The binder covers a patch of strands and loops, studded with arginines, on the SAND domain of human Deformed epidermal autoregulatory factor 1 homolog. It is an 88-residue minibinder that meets this surface with helices 3 and 4.

Target sequence: NWDPSVYDSELPVRCRNISGTLYKNRLGSGGRGRCIKQGENWYSPTEFEAMAGRASSKDWKRSIRYAGRPLQCLIQDGILN

Starting binder: SVEERIEEQKKILRKARRELIAKGEKKLLREIVEAIKNGDRKKLVELAAKVYQLGLEKLANELEYFDYNGRQLFTEYGVDLDFVVEGV

Structure prediction before any mutation:
């Protein structure tokens, strides 16, 4: 039920009031890698989550959203590692 | 049915109109409709971040869901978006 654009190499993502672009080829296992571009800077998922005020969260997969749904949905469907 | 799916998506857009006008955010509402018309998903996500900033977390999520799920449906069946910004 995902639109074909979900398979793009770059996905628009949001955490709370902060938006960015997730580059799939920079996302390593366990959320390793600075894969989210916001403005002119690059952030890991946990860094992006912290910028949005969720520094104490340990679950970036539920905090960061694509298409209004948590990234966990994409991981469960095999679209992200 | 297709008609029920269209109505469910229209409810999201009516909620956007109602809540953003109540916040005095007519410009943001117009920008959202334009981003949807243009298929500009990156812009829509940026605008959804602003909607969240207004305290409208559910609406922010619903607008992104609409852009992913409902926009293609509206295009396929010829449903325009003018009702969202009528009189705005």
């Amino acid at each position: 039920n995902w639109d074909p654009s979900v398979y793009d190499s770059e996905l628009p993502v949001r955490c709370r009031n902060i938006s960015g672009t997730l580059y799939k080829n920079r996302l390593g296992s366990g959320g390793r890698g600075r894969c989210i571009k916001q403005g002119e800077n690059w952030y890991s998922p946990t860094e992006f989550e912290a910028m949005a005020g969720r520094a104490s969260s340990k679950d970036w997969k539920r905090s960061i959203r694509y298409a209004g749904r948590p990234l966990q949905c994409l991981i469960q469907d095999g679209i992200l590692n | 049915s297709v008609e029920e799916r269209i109505e469910e998506q229209k409810k999201i857009l009516r909620k956007a109109r109602r809540e953003l006008i109540a916040k005095g955010e007519k410009k943001l509402l117009r920008e959202i409709v334009e981003a949807i018309k243009n298929g500009d998903r990156k812009k829509l996500v940026e605008l959804a971040a602003k909607v969240y900033q207004l305290g409208l977390e559910k609406l922010a999520n619903e607008l992104e869901y609409f852009d992913y799920n409902g926009r293609q449906l509206f295009t396929e069946y010829g449903v325009d978006l003018d009702f969202v910004v009528e009189g705005v």

Nothing here is measured in a lab: structures and outcomes alike are computed predictions. Each design mutates the best one so far, called the parent.

## E46H

What does histidine do in place of glutamate on helix 3? E46H leaves predicted affinity about the same. Either side chain only grazes the target's S19, so there seems little to gain or lose. The starting binder remains the parent.

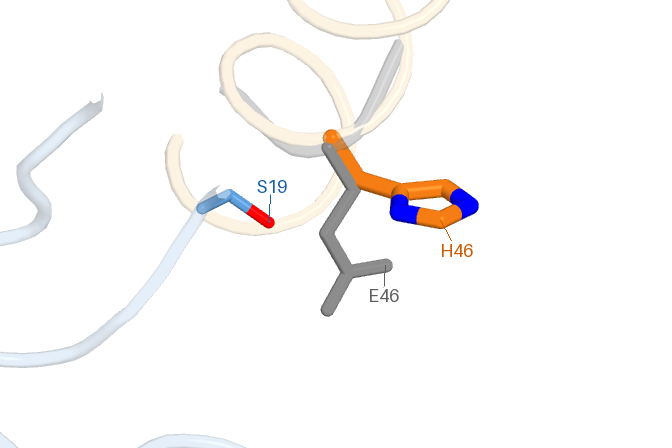
E46H beside target S19, with the old side chain in gray, the new one in orange and the target in blue. Here and below, any dashes link polar atoms that lie close in one sampled model; some don't hold up in repeat predictions, and the text doesn't count them.

## V45T/N61D

What about V45T on helix 3 with N61D on helix 4? This design is predicted to bind more tightly and becomes the parent.

Threonine keeps valine's packing against target P12 and R14 and adds V13. At binder position 61, asparagine hydrogen-bonds to target R14 and rests against target R65, whereas aspartate forms salt bridges with both and touches G68. A negative charge plausibly suits these arginines, though either mutation could be responsible.

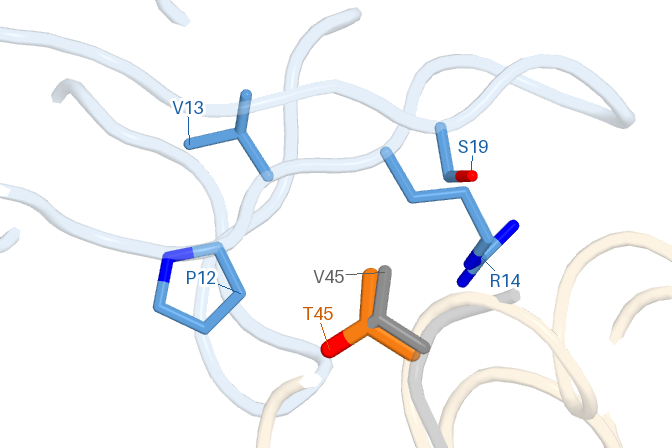
V45T with target P12, V13, R14 and S19.

## T45Y/Y52E

How does helix 3 take T45Y/Y52E? The result is a slight predicted loss.

The larger Y45 gives up target R14 but reaches Y66 and the backbone of A67. Binder E52 gains a salt bridge to target R14, losing tyrosine's hydrogen bond to R16 and its contact with N17. Binder R41 also loses its salt bridge to target D3, so the new contacts may not quite repay the old.

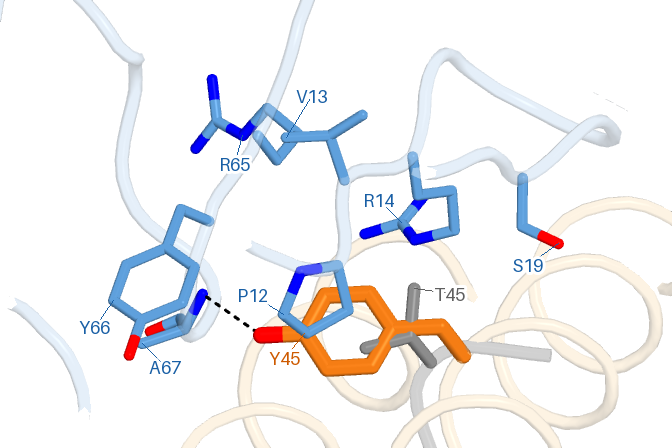
T45Y among target residues including P12, R14, Y66 and A67.

## R41F/E64L

Can hydrophobic side chains replace charges on helices 3 and 4? With R41F/E64L, predicted affinity decreases sharply.

Binder F41 lies against target P12, Y66 and A67, but cannot make arginine's salt bridge to D3 or its hydrogen bonds to S5 and Y66. Binder L64 keeps only target A67, losing G68 and the salt bridge to R14. Packing appears a poor substitute for charge pairing at one or both sites.

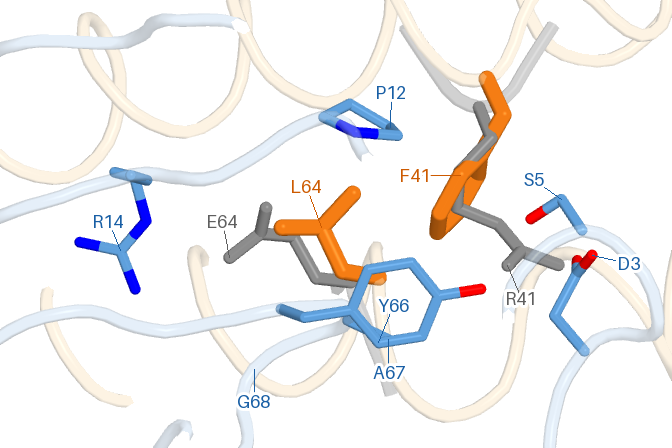
R41F/E64L with target residues including D3, R14 and A67.

## T45I

What happens with T45I alone, on helix 3? The design is predicted to bind far more weakly.

Isoleucine still meets target P12 and R14, but not V13. A helical turn away, binder R41 loses its contacts with target D3, P12 and Y66. Isoleucine may disturb how the helix sits, though bulk alone is an unlikely cause, since the design with tyrosine here slips only slightly.

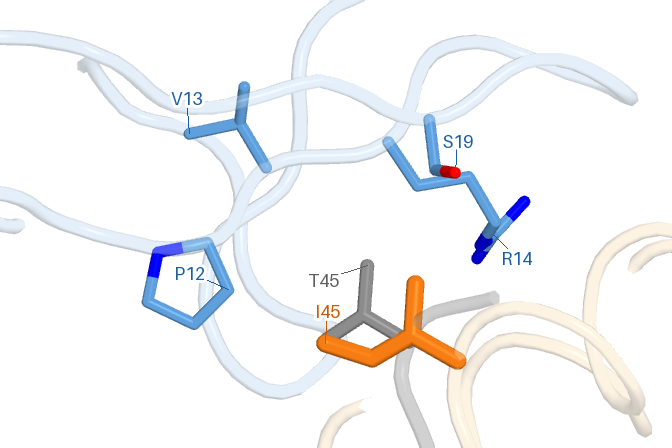
T45I with target P12, V13, R14 and S19.

## A49W/Q53N

Farther along helix 3, what does A49W/Q53N do? It brings a large predicted loss.

In the parent, A49 sits against target R14 and N17, and Q53 also leans on N17. The mutated binder cannot be placed reliably on the target, so its contacts are unknown. Tryptophan may be too big for alanine's space, but that is an inference.

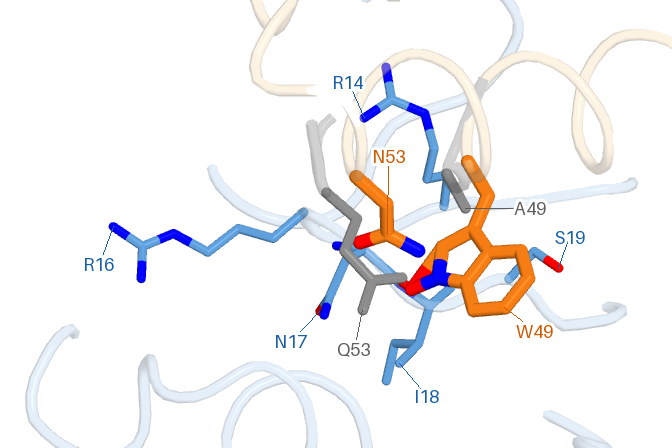
A49W/Q53N with target residues including R14, R16 and N17.

## I12L/A48I/D61N

How does I12L/A48I/D61N fare, spread over helices 1, 3 and 4? Predicted affinity decreases.

Binder position 12 has no lasting target contact either way, and I48 presses against target R14, which alanine only brushes. Binder N61 makes hydrogen bonds to target R14 and R65 in place of salt bridges. The lost charge is a reasonable suspect, although it is not tested alone.

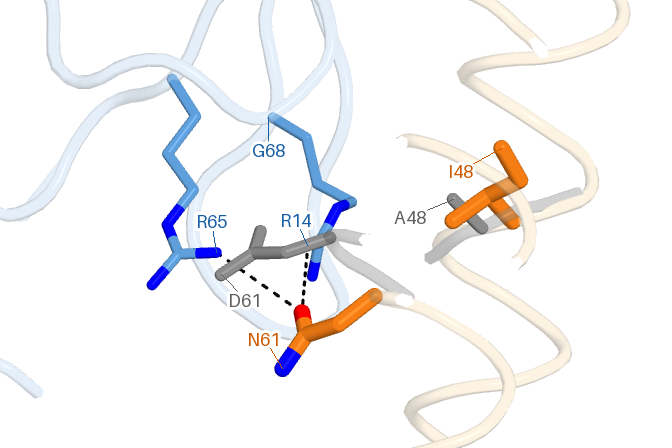
D61N and A48I with target R14, R65 and G68.

## T45V/Q53A/D61N

What if positions 45 and 61 revert while helix 3 gains an alanine? T45V/Q53A/D61N is predicted to bind more weakly.

Binder V45 now touches only target P12, A53 scarcely reaches target N17, and N61 again forfeits both salt bridges. A second predicted loss involving D61N supports aspartate here, without excluding the other mutations as causes.

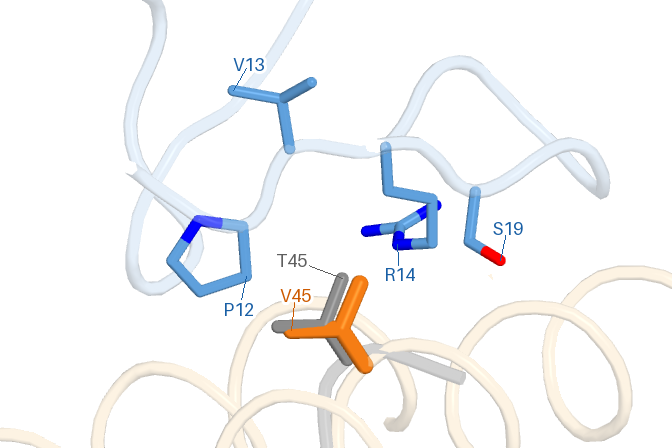
T45V with target P12, V13, R14 and S19.

## Y65R

What does an arginine do at position 65 on helix 4? Y65R gives a slight predicted gain and is carried forward.

The tyrosine rests against target R69. Arginine keeps that contact and adds packing and a backbone hydrogen bond at target G68. It also comes near the target's own R65, a like charge. Reaching the loop backbone may just outweigh that repulsion, though contacts shift elsewhere too.

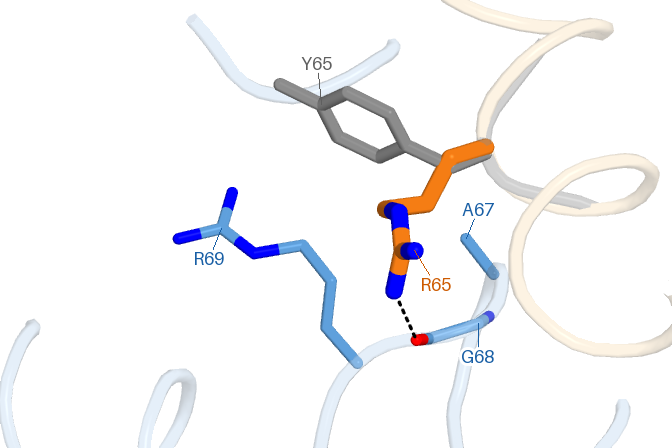
Y65R with target A67, G68 and R69.

## V2E/Y52F

Does V2E on helix 1 with Y52F on helix 3 matter? Predicted affinity is essentially unchanged, and the parent stays.

Binder position 2 makes no consistent contact before or after. F52 loses tyrosine's hydrogen bond to target R16 but still lies against R16 and N17, suggesting that the hydroxyl is dispensable.

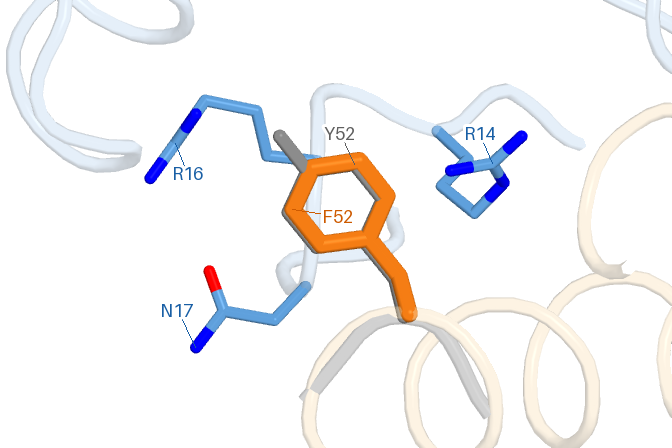
Y52F with target R14, R16 and N17.

## A16L/Y52F/Q53E

And Y52F alongside A16L on helix 1 and Q53E on helix 3? Predicted affinity increases slightly, making this the new parent.

Binder position 16 has no stable target contact with either residue. F52 again covers target R16 and N17, while E53 keeps glutamine's packing against N17 without its hydrogen bond. Elsewhere, binder Y68 gains hydrogen bonds to target D3. An extra negative charge may suit this arginine-rich surface, but the local contacts do not explain the gain.

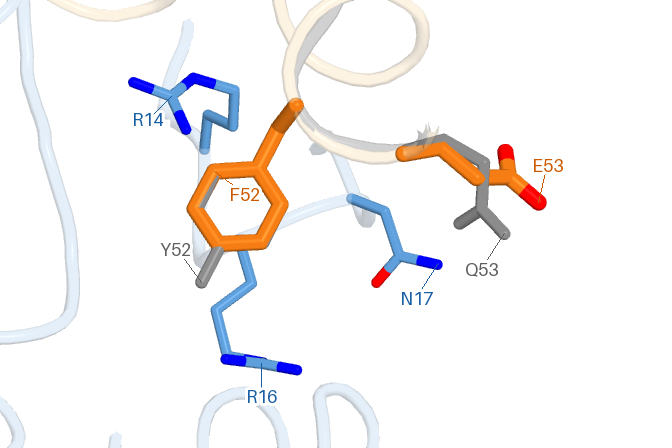
Y52F/Q53E with target R14, R16 and N17.

## F52R/E53A/R65Y

What follows from F52R/E53A on helix 3 with R65Y on helix 4? The design is predicted to bind much more weakly.

In the parent, positions 52 and 53 cover target R16 and N17, and position 65 holds target G68 and R69. No dependable binding arrangement emerges for the mutant. Placing an arginine near target R16 while removing a neighboring acid could cause repulsion, but there are no reliable contacts to confirm it.

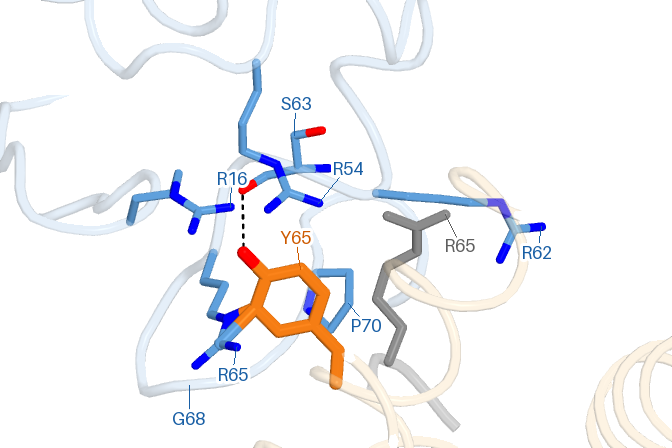
R65Y, with the old binder laid onto the new pose, among target residues including R62, R65 and G68.

## E46T/F52W/E64Y

How about E46T/F52W on helix 3 and E64Y on helix 4? Predicted affinity decreases steeply.

Binder T46 gains a hydrogen bond to target S19, and W52 keeps phenylalanine's partners. Binder Y64 retains only target A67, losing the salt bridge to R14 and the backbone hydrogen bond to G68. This echoes the design containing E64L and suggests that the glutamate matters, though neither design isolates it.

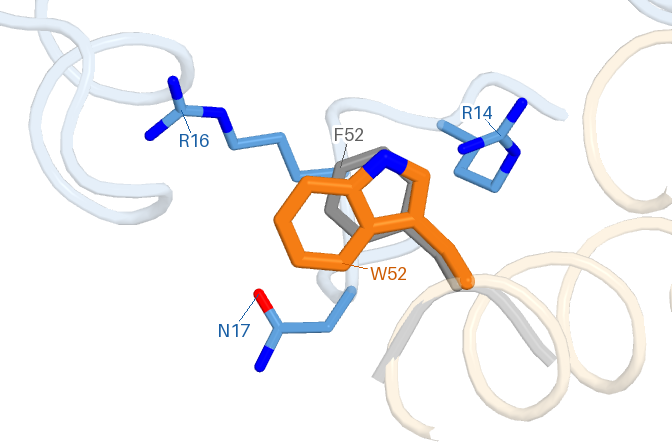
F52W with target R14, R16 and N17.

## E19K/A48G

What comes of E19K on helix 1 with A48G on helix 3? Predicted affinity holds about level, and neither mutation is kept. Binder position 19 has no persistent target contact, and both alanine and glycine at 48 merely skim target R14.

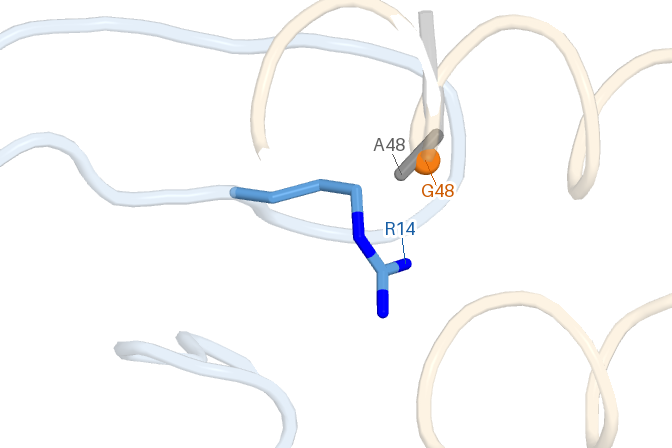
A48G beside target R14.

## What the predictions favor

The best design is A16L/V45T/Y52F/Q53E/N61D/Y65R. It has a confidently modelled interface and is predicted to bind far more tightly than the starting binder.

Final sequence: SVEERIEEQKKILRKLRRELIAKGEKKLLREIVEAIKNGDRKKLTELAAKVFELGLEKLADELERFDYNGRQLFTEYGVDLDFVVEGV

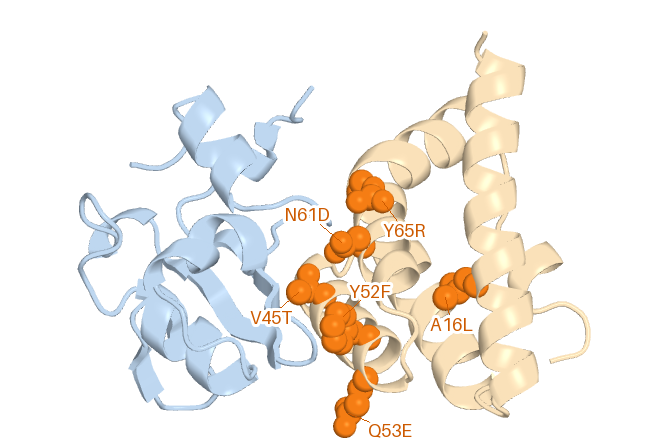
The final complex, with the target in pale blue, the binder in pale orange and mutated side chains as orange spheres.

On helix 4, the predictions favor acids facing the target's arginines: D61 bridges target R14 and R65, and E64 also pairs with R14. Arginine at binder position 65 adds a little, probably by reaching the backbone of target G68. Binder Y68, never varied, sets its ring against target W2, D3, Y66 and A67.

On helix 3, they favor R41 opposite target D3, threonine at 45 against target P12 and V13, and a small residue at 49. A phenylalanine or tyrosine at 52 covers target R16 and N17, with glutamate or glutamine beside it at 53.

The predictions disfavor isoleucine at 45, the one large loss traced to a single mutation. Evidence from combined mutations also argues against neutralizing binder positions 41, 61 or 64, putting tryptophan at 49, or making 52 and 53 more positive.